# Changing a nanobody against NifT, round by round

The target was the nitrogen fixation protein NifT from Pseudomonadota: MPEVILRRNAQGTLLCYVAKRDLEAAVVAMEHDAEDRWGGTLSLANGERFFIEPRSSRPALPVTLRANKV

The starting nanobody, numbered sequentially along its chain, was: EVQLVESGGGLVRAGGSLRLSCAASLRINGSTVFVMGWFRQDPGKEREFVAAITTSNGVTSYPDSVKGRFTISKDNARNAVYLQMNNLKPEDTAVYYCAVLLVDRDSLEADFYWGQGTQVTVSS

Backbone model:
């Protein structure tokens, strides 16, 4: 089951740890990033894209989520 | 429309240092996220991510295998990035490719552009 850990650094930047790659990369774009809709496609600084199931509210960070490479 | 010019590769002994350079000629719009970085590849293997910098905010990304040894930096005036590689090991031997990633914030479409590659060889 692919999993990612999303967190914010001290500057407020969203970072994505990809366990399968043993790397952490900045999230450079996100499909839904609103108080009432959060998730969807993430684009990472290494060029990979992942899909996380959208939800109706922004979760507290850090969070571990299932993500599918797309 | 994107042209990448790489330099700085070569032969170095283990423990040594090299500095790679890459300049990009490109046109971007306000909805595009512009990431520059480096990948490396041995013949017959997949390209391996090495470093990236998001040019708008300077945030860097590295895999654990190079973290602490490699540093990416940018020169926004020239649309250029540099990879300082310290404490080089034989396993760092590869062709290093400069890369530009353009991500459209609205559609989330991503396009990669690649340089020609520069050989880095680390002898023990």
């Amino acid at each position: 089951m692919p999993e990612v850990i999303l967190r914010r650094n001290a500057q407020g930047t969203l970072l994505c740890y990809v366990a399968k790659r043993d790397l952490e990369a900045a999230v450079v774009a996100m499909e839904h990033d609103a108080e009432d809709r959060w998730g969807g496609t993430l684009s990472l600084a290494n060029g990979e894209r992942f899909f996380i199931e959208p939800r109706s509210s922004r979760p507290a960070l850090p969070v571990t989520l299932r993500a599918n490479k797309v | 429309e994107v042209q990448l010019v790489e330099s700085g590769g070569g032969l170095v002994r283990a423990g040594g240092s090299l500095r790679l350079s890459c300049a990009a000629s490109l046109r971007i719009n306000g909805s595009t996220v512009f990431v520059m970085g480096w990948f490396r590849q041995d013949p017959g293997k997949e390209r391996e991510f090495v470093a990236a910098i998001t040019t708008s905010n300077g945030v860097t990304s590295y895999p654990d295998s190079v973290k602490g040894r490699f540093t990416i930096s940018k020169d926004n005036a020239r649309n250029a990035v540099y990879l300082q590689m310290n404490n080089l090991k034989p396993e760092d031997t590869a062709v290093y490719y400069c890369a530009v990633l353009l991500v459209d914030r609205d559609s989330l479409e991503a396009d990669f552009y690649w340089g020609q590659g520069t050989q880095v060889t680390v002898s023990s």

All structures and effects were computed rather than measured, with each effect taken from comparing how a structure prediction model rated the interfaces.

## The loops around the target's V28 and A45

Round 1 tried N29P+T54I. The nanobody's N29, in CDR1, had no steady contact with NifT, while T54, in CDR2, just grazed the target's A26, V28 and A45. The pair was predicted to be harmful and was dropped. The model could not place the variant with confidence. Proline restricts the backbone and may have distorted CDR1, but this round alone could not separate the two changes.

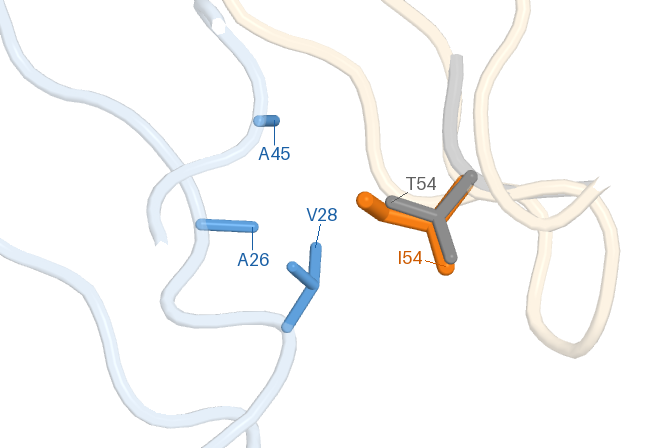
T54I laid onto the earlier pose near the target's A26, V28 and A45, with the old side chain gray, the new one orange and target residues blue. Only one of the repeated predictions is pictured each time, with dashes for its possible hydrogen bonds; the description keeps to bonds found in a majority of the models.

Round 2 combined T54N+S61Y. Besides T54, this replaced a CDR2 serine that rested against the target's A25 and hydrogen-bonded to the backbone of A26. The variant was a poorer predicted binder than the start and had no reliable pose. Tyrosine may have been too large for the serine's place, or asparagine too polar for its nonpolar neighbors.

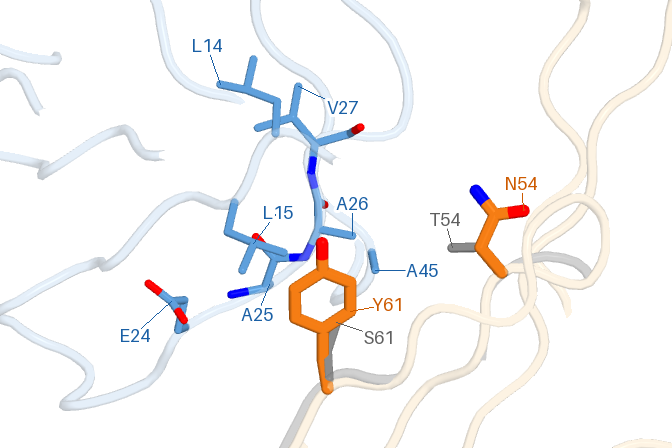
T54N+S61Y laid onto the earlier pose, near target residues including E24, A25, A26 and A45.

In round 3, D104R reversed the charge of a CDR3 residue with no consistent partner on the target. It was predicted to destabilize the complex, so the starting design stayed. The variant's placement was uncertain, and with no contact to lose, the interface offered no explanation.

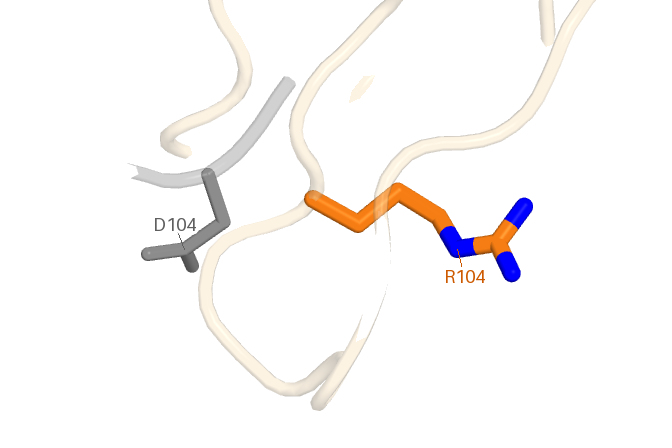
D104R laid onto the earlier pose, with no target residue close enough to draw.

Round 4 brought V35F+L101S. In CDR1, V35 lay against the target's V28 and A45, and in CDR3, L101 touched its G47. The result was inferior by the score and was set aside. No dependable pose emerged. A phenyl ring could have crowded the valine's space, and serine gave up leucine's hydrophobic surface, so either might have been responsible.

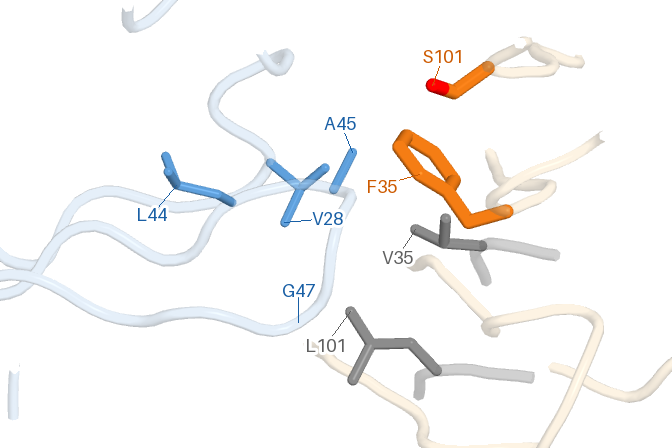
V35F+L101S beside the target's V28, L44, A45 and G47.

## Position 54 and the CDR3 loop

Round 5 paired T54I+A110Q. T54 had only its light touch on the target's A26, V28 and A45, and A110, in CDR3, had no lasting contact. Together the changes were predicted to be helpful, and the variant became the best design so far.

I54 now packed against the target's V28, while Q110 hydrogen-bonded to the backbone of G47 and leaned on R49. Elsewhere, the nanobody's F39 met the target's N46, and L101 lost touch with G47. Isoleucine plausibly suited a hydrophobic neighbor, and glutamine could reach a backbone group that alanine could not, though neither could be credited alone. The result also cast suspicion on N29P for the loss in round 1.

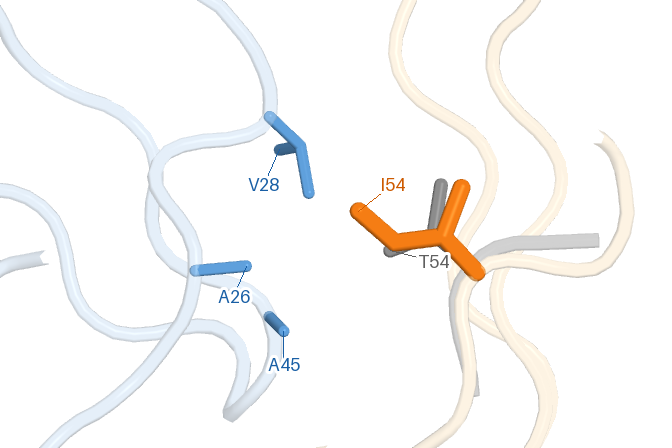
T54I beside the target's A26, V28 and A45.

Round 6 added a methyl group with S107T, at a CDR3 position that made no regular contact with NifT. This was predicted to be very damaging and was discarded. The model no longer settled on a pose. The contacts did not explain why, although a branched side chain might have disturbed the loop next to the nanobody's L108.

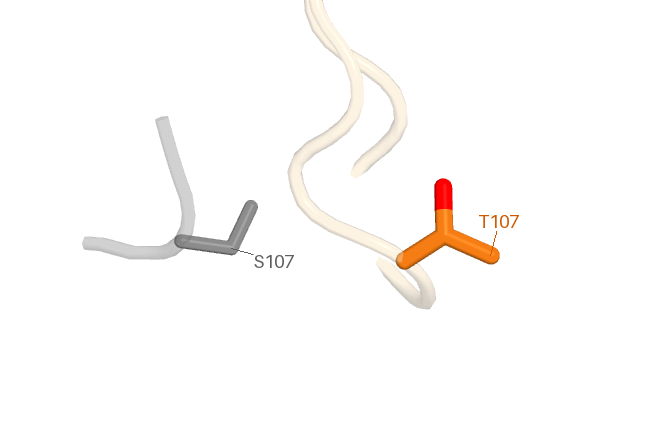
S107T laid onto the earlier pose, with no target residue in drawing range.

Round 7 shortened the side chain resting on the target's V28 with I54V. The change was predicted to be harmless but brought no gain, so isoleucine stayed. V54 only brushed the target's A26 and V28, and the contact between the nanobody's F39 and the target's N46 disappeared. Apparently neither that contact nor the closer packing at position 54 was essential.

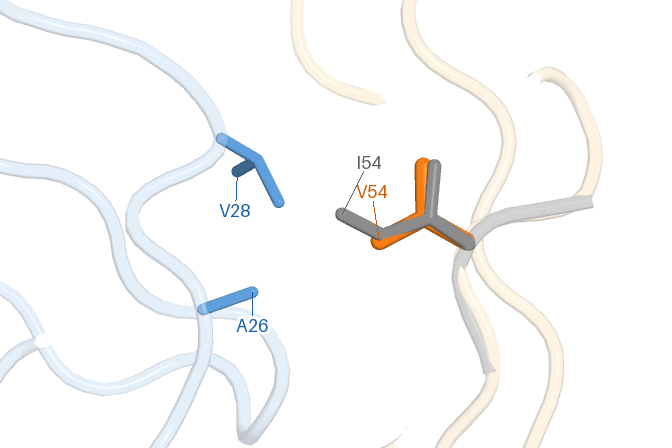
I54V next to the target's A26 and V28.

## CDR2 along the target's T13, A25 and A26

In round 8, V59T altered a CDR2 valine that sat against the target's T13. The variant was a much poorer predicted binder than the best design so far, and its pose was unresolved. Threonine has nearly the shape of valine but swaps a methyl for a hydroxyl, which suggested that this spot needed a nonpolar surface.

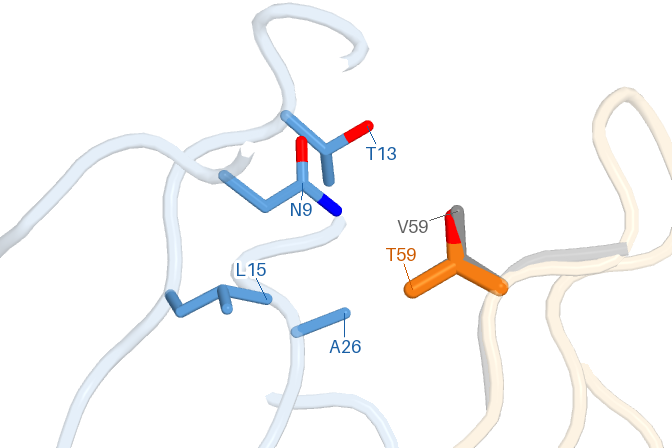
V59T laid onto the earlier pose, near the target's N9, T13, L15 and A26.

Round 9 tested S61A, trimming the serine that touched the target's A25 and bonded to the backbone of A26. It was predicted to destabilize the complex greatly, and serine was retained. The model found no convincing placement. Since alanine is simply serine without its hydroxyl, the lost hydrogen bond was the likeliest cause.

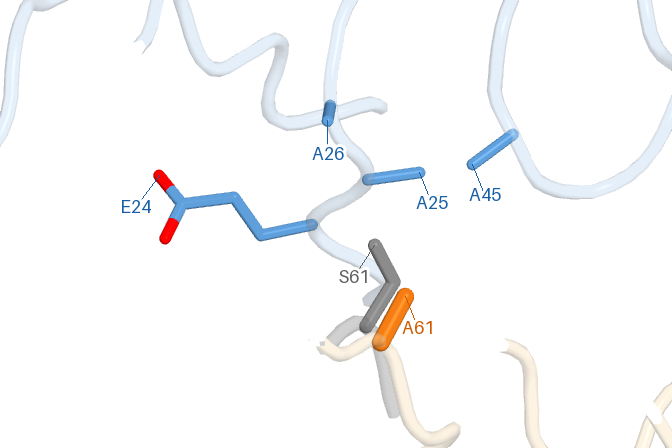
S61A beside the target's E24, A25, A26 and A45.

Round 10 changed two CDR2 residues with I54Y+S61N. I54 had packed against the target's V28, and S61 had its contacts with A25 and A26. This variant was far inferior by the score and was not kept. It also lacked a trustworthy pose. Asparagine can form hydrogen bonds, but its longer reach may have missed the serine's geometry, and tyrosine may have crowded position 54. The two effects could not be told apart.

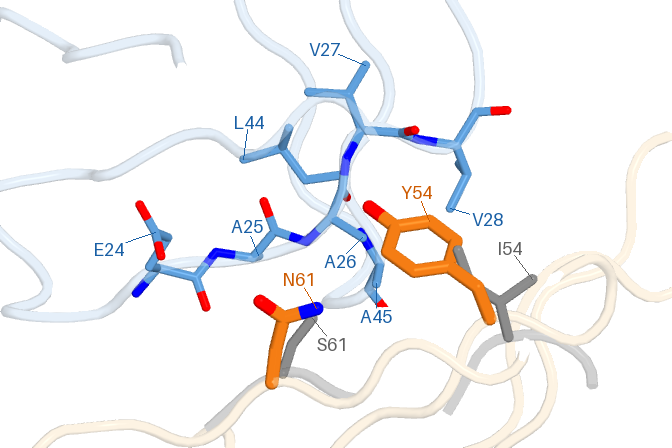
I54Y+S61N laid onto the earlier pose, near target residues including A25, A26, V28 and A45.

Round 11 returned to the valine facing the target's T13, this time with V59F. The change was predicted to be very harmful, leaving the round 5 design in place. No clear pose was found. Taken with V59T, this implied that the site cared about both size and polarity, since a larger hydrophobic residue and a similarly sized polar one had each fared badly.

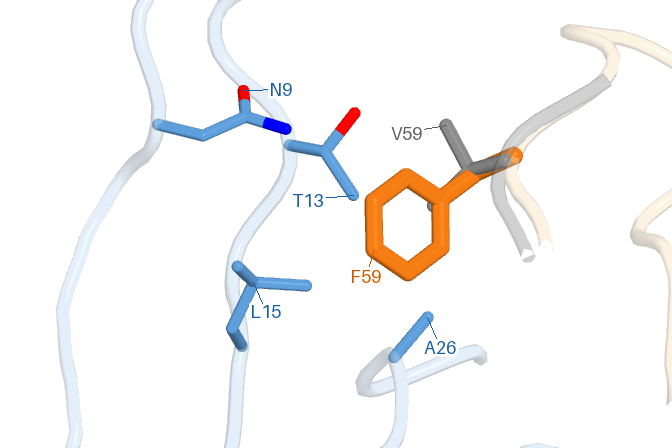
V59F near the target's N9, T13, L15 and A26.

## Loop positions beside the interface

Round 12 introduced T55M in CDR2, where the threonine had no persistent contact with the target. It was predicted to be advantageous and joined the best design so far. M55 made no steady contact either, so the interface did not account for the gain. Removing a side chain that branches close to the backbone may have let the loop settle differently.

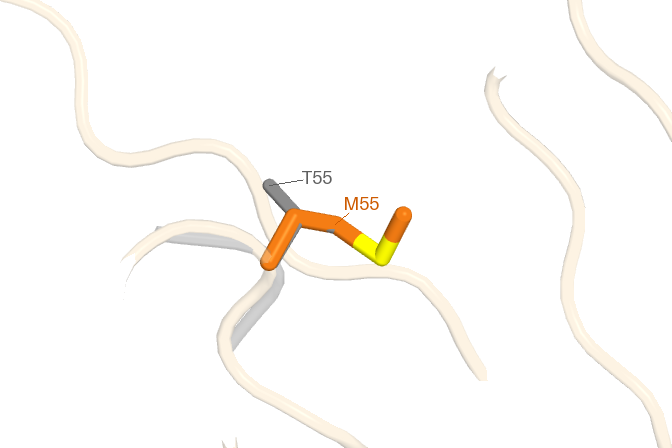
T55M, with no target residue near enough to show.

Round 13 made the change T60P. This CDR2 threonine had no stable partner on NifT, but lay between the nanobody's V59 and S61. The variant was a better predicted binder and was carried forward.

P60 itself formed no steady contact. However, the nanobody's N57 gained a hydrogen bond to the target's T13, and V35 regained contact with V28. Proline limits backbone motion, so it may have held its sensitive neighbors in a useful arrangement.

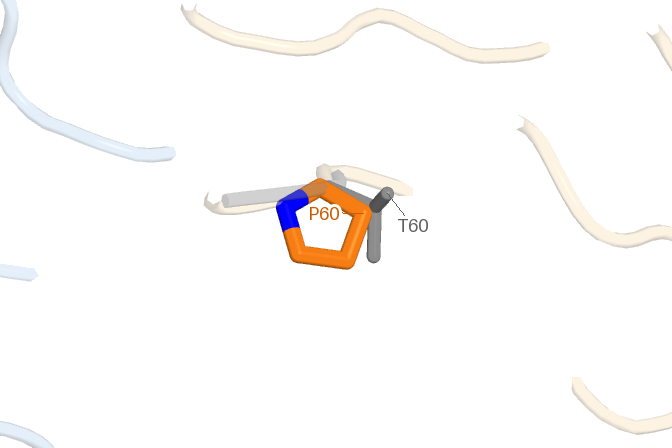
T60P, with no target residue close enough to draw.

Round 14 removed a CDR1 side chain with S31G, at a position without regular target contact. This was predicted to be highly damaging, so serine stayed. G31 had no steady contact either, leaving the loss unexplained by the interface. One possibility is that a second glycine directly after the nanobody's G30 made the loop too flexible.

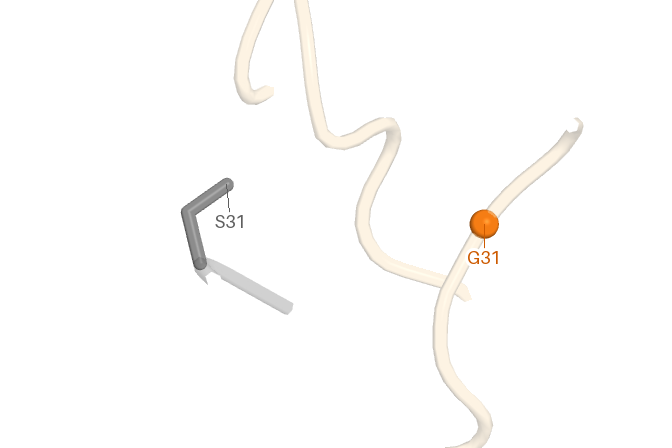
S31G with the old binder laid onto the new pose and no target residue in drawing range.

## CDR3, CDR1 and the target's V28 to E31

In round 15, V103N replaced a CDR3 valine that pressed against the target's V28. It was predicted to destabilize the complex severely and was rejected. The model could not position the variant reliably. V28 was also contacted by the nanobody's V33, V35 and I54, so an amide was probably a poor fit within this hydrophobic cluster.

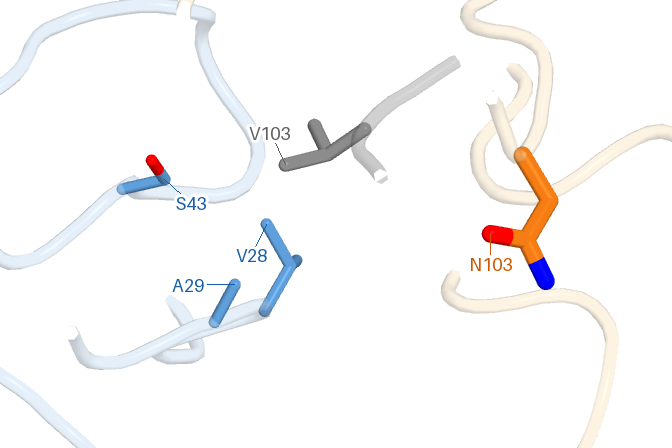
V103N laid onto the earlier pose, near the target's V28, A29 and S43.

Round 16 tried G30A in CDR1, where the glycine had no consistent contact with NifT. The change was predicted to be tolerated, scoring about level with the best design so far, and was not adopted. The new alanine found no steady partner, and the hydrogen bond from the nanobody's N57 to the target's T13 vanished. That bond therefore seemed dispensable and was unlikely to explain round 13 by itself.

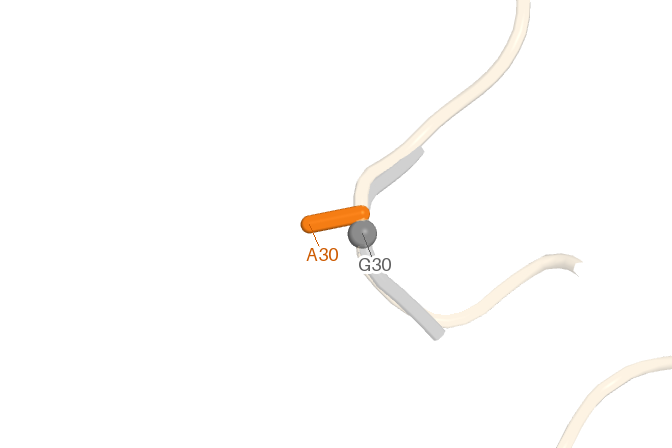
G30A, with no target residue near enough to show.

Round 17 applied D104R to the design from round 13, in which this CDR3 aspartate still had no steady target contact. It was predicted to be harmless, though without benefit, and aspartate stayed. R104 did not engage the target either. The same change had been harmful in round 3, so its effect appeared to depend on the rest of the nanobody.

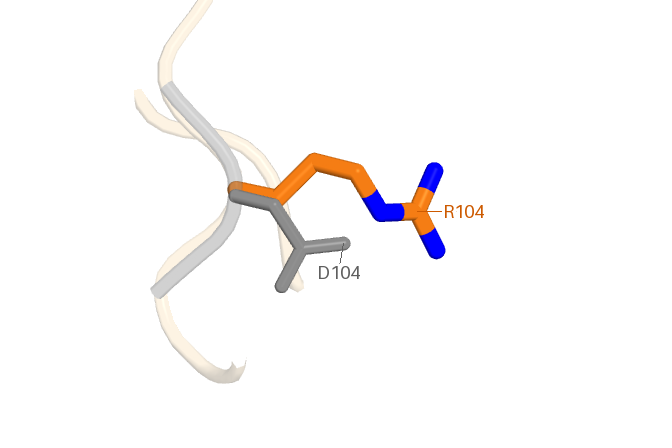
D104R, with no target residue close enough to draw.

Round 18 made the change L108Y in CDR3, where leucine nestled against the target's A29, M30, E31 and T41. The variant was a far poorer predicted binder and was not kept.

Y108 still touched the target's A29, M30 and E31, and added hydrogen bonds to the backbones of M30 and E31, but it lost T41. The nanobody's N57 also parted from the target's T13, and L101 from A45. The larger, flatter ring may have shifted the fit in a way that the new bonds could not repay.

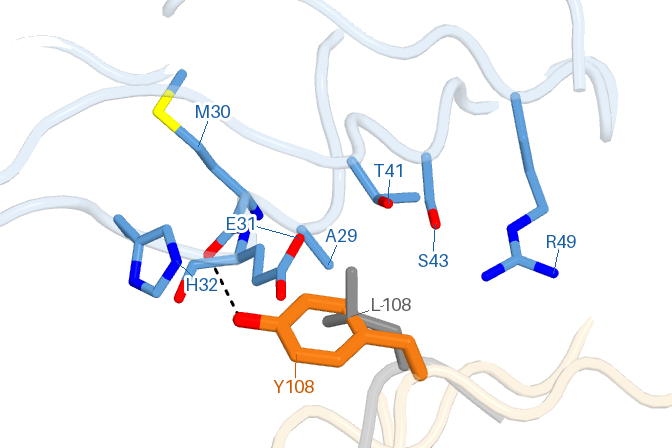
L108Y among target residues including A29, M30, E31 and T41.

## The whole interface

The best design overall came from round 13 and carried T54I+T55M+T60P+A110Q. It was a far better predicted binder than the start, although its modelled interface was only moderately confident.

Its sequence was: EVQLVESGGGLVRAGGSLRLSCAASLRINGSTVFVMGWFRQDPGKEREFVAAIIMSNGVPSYPDSVKGRFTISKDNARNAVYLQMNNLKPEDTAVYYCAVLLVDRDSLEQDFYWGQGTQVTVSS

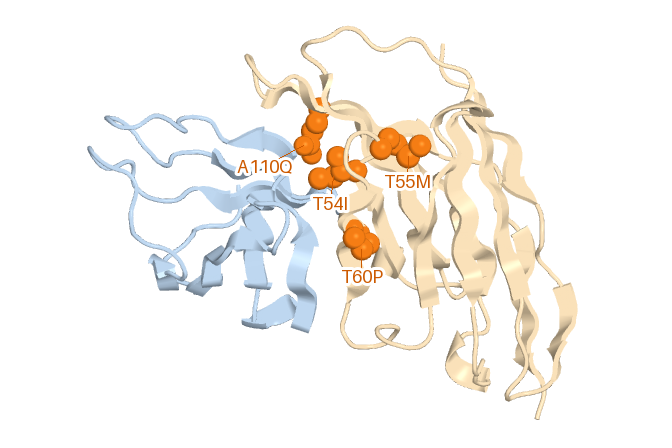
The final complex, with the target pale blue, the nanobody pale orange and the side chains that differ from the start shown as orange spheres.

The predictions favored compact hydrophobic side chains around the target's V28 and A45, supplied by the nanobody's V33, V35, A52, I54, L101 and V103. Position 54 accepted isoleucine or valine, whereas asparagine at 103 was costly. In CDR2, they favored valine at 59 against the target's T13, and serine at 61 for its hydrogen bond to the backbone of A26.

In CDR3, leucine was preferred over tyrosine at 108, facing the target's A29, M30, E31 and T41. Glutamine at 110 reached the target's G47 and R49, though its benefit was seen only together with T54I. The nanobody's F49, P63, D64 and F112 also made contacts but were never varied.

Away from direct contact, the predictions favored methionine at 55, proline at 60, and keeping the serines at 31 and 107. They weighed against polar replacements for the valines at 59 and 103, aromatic rings at 59 and 108, and giving up the small hydroxyl side chain at 61.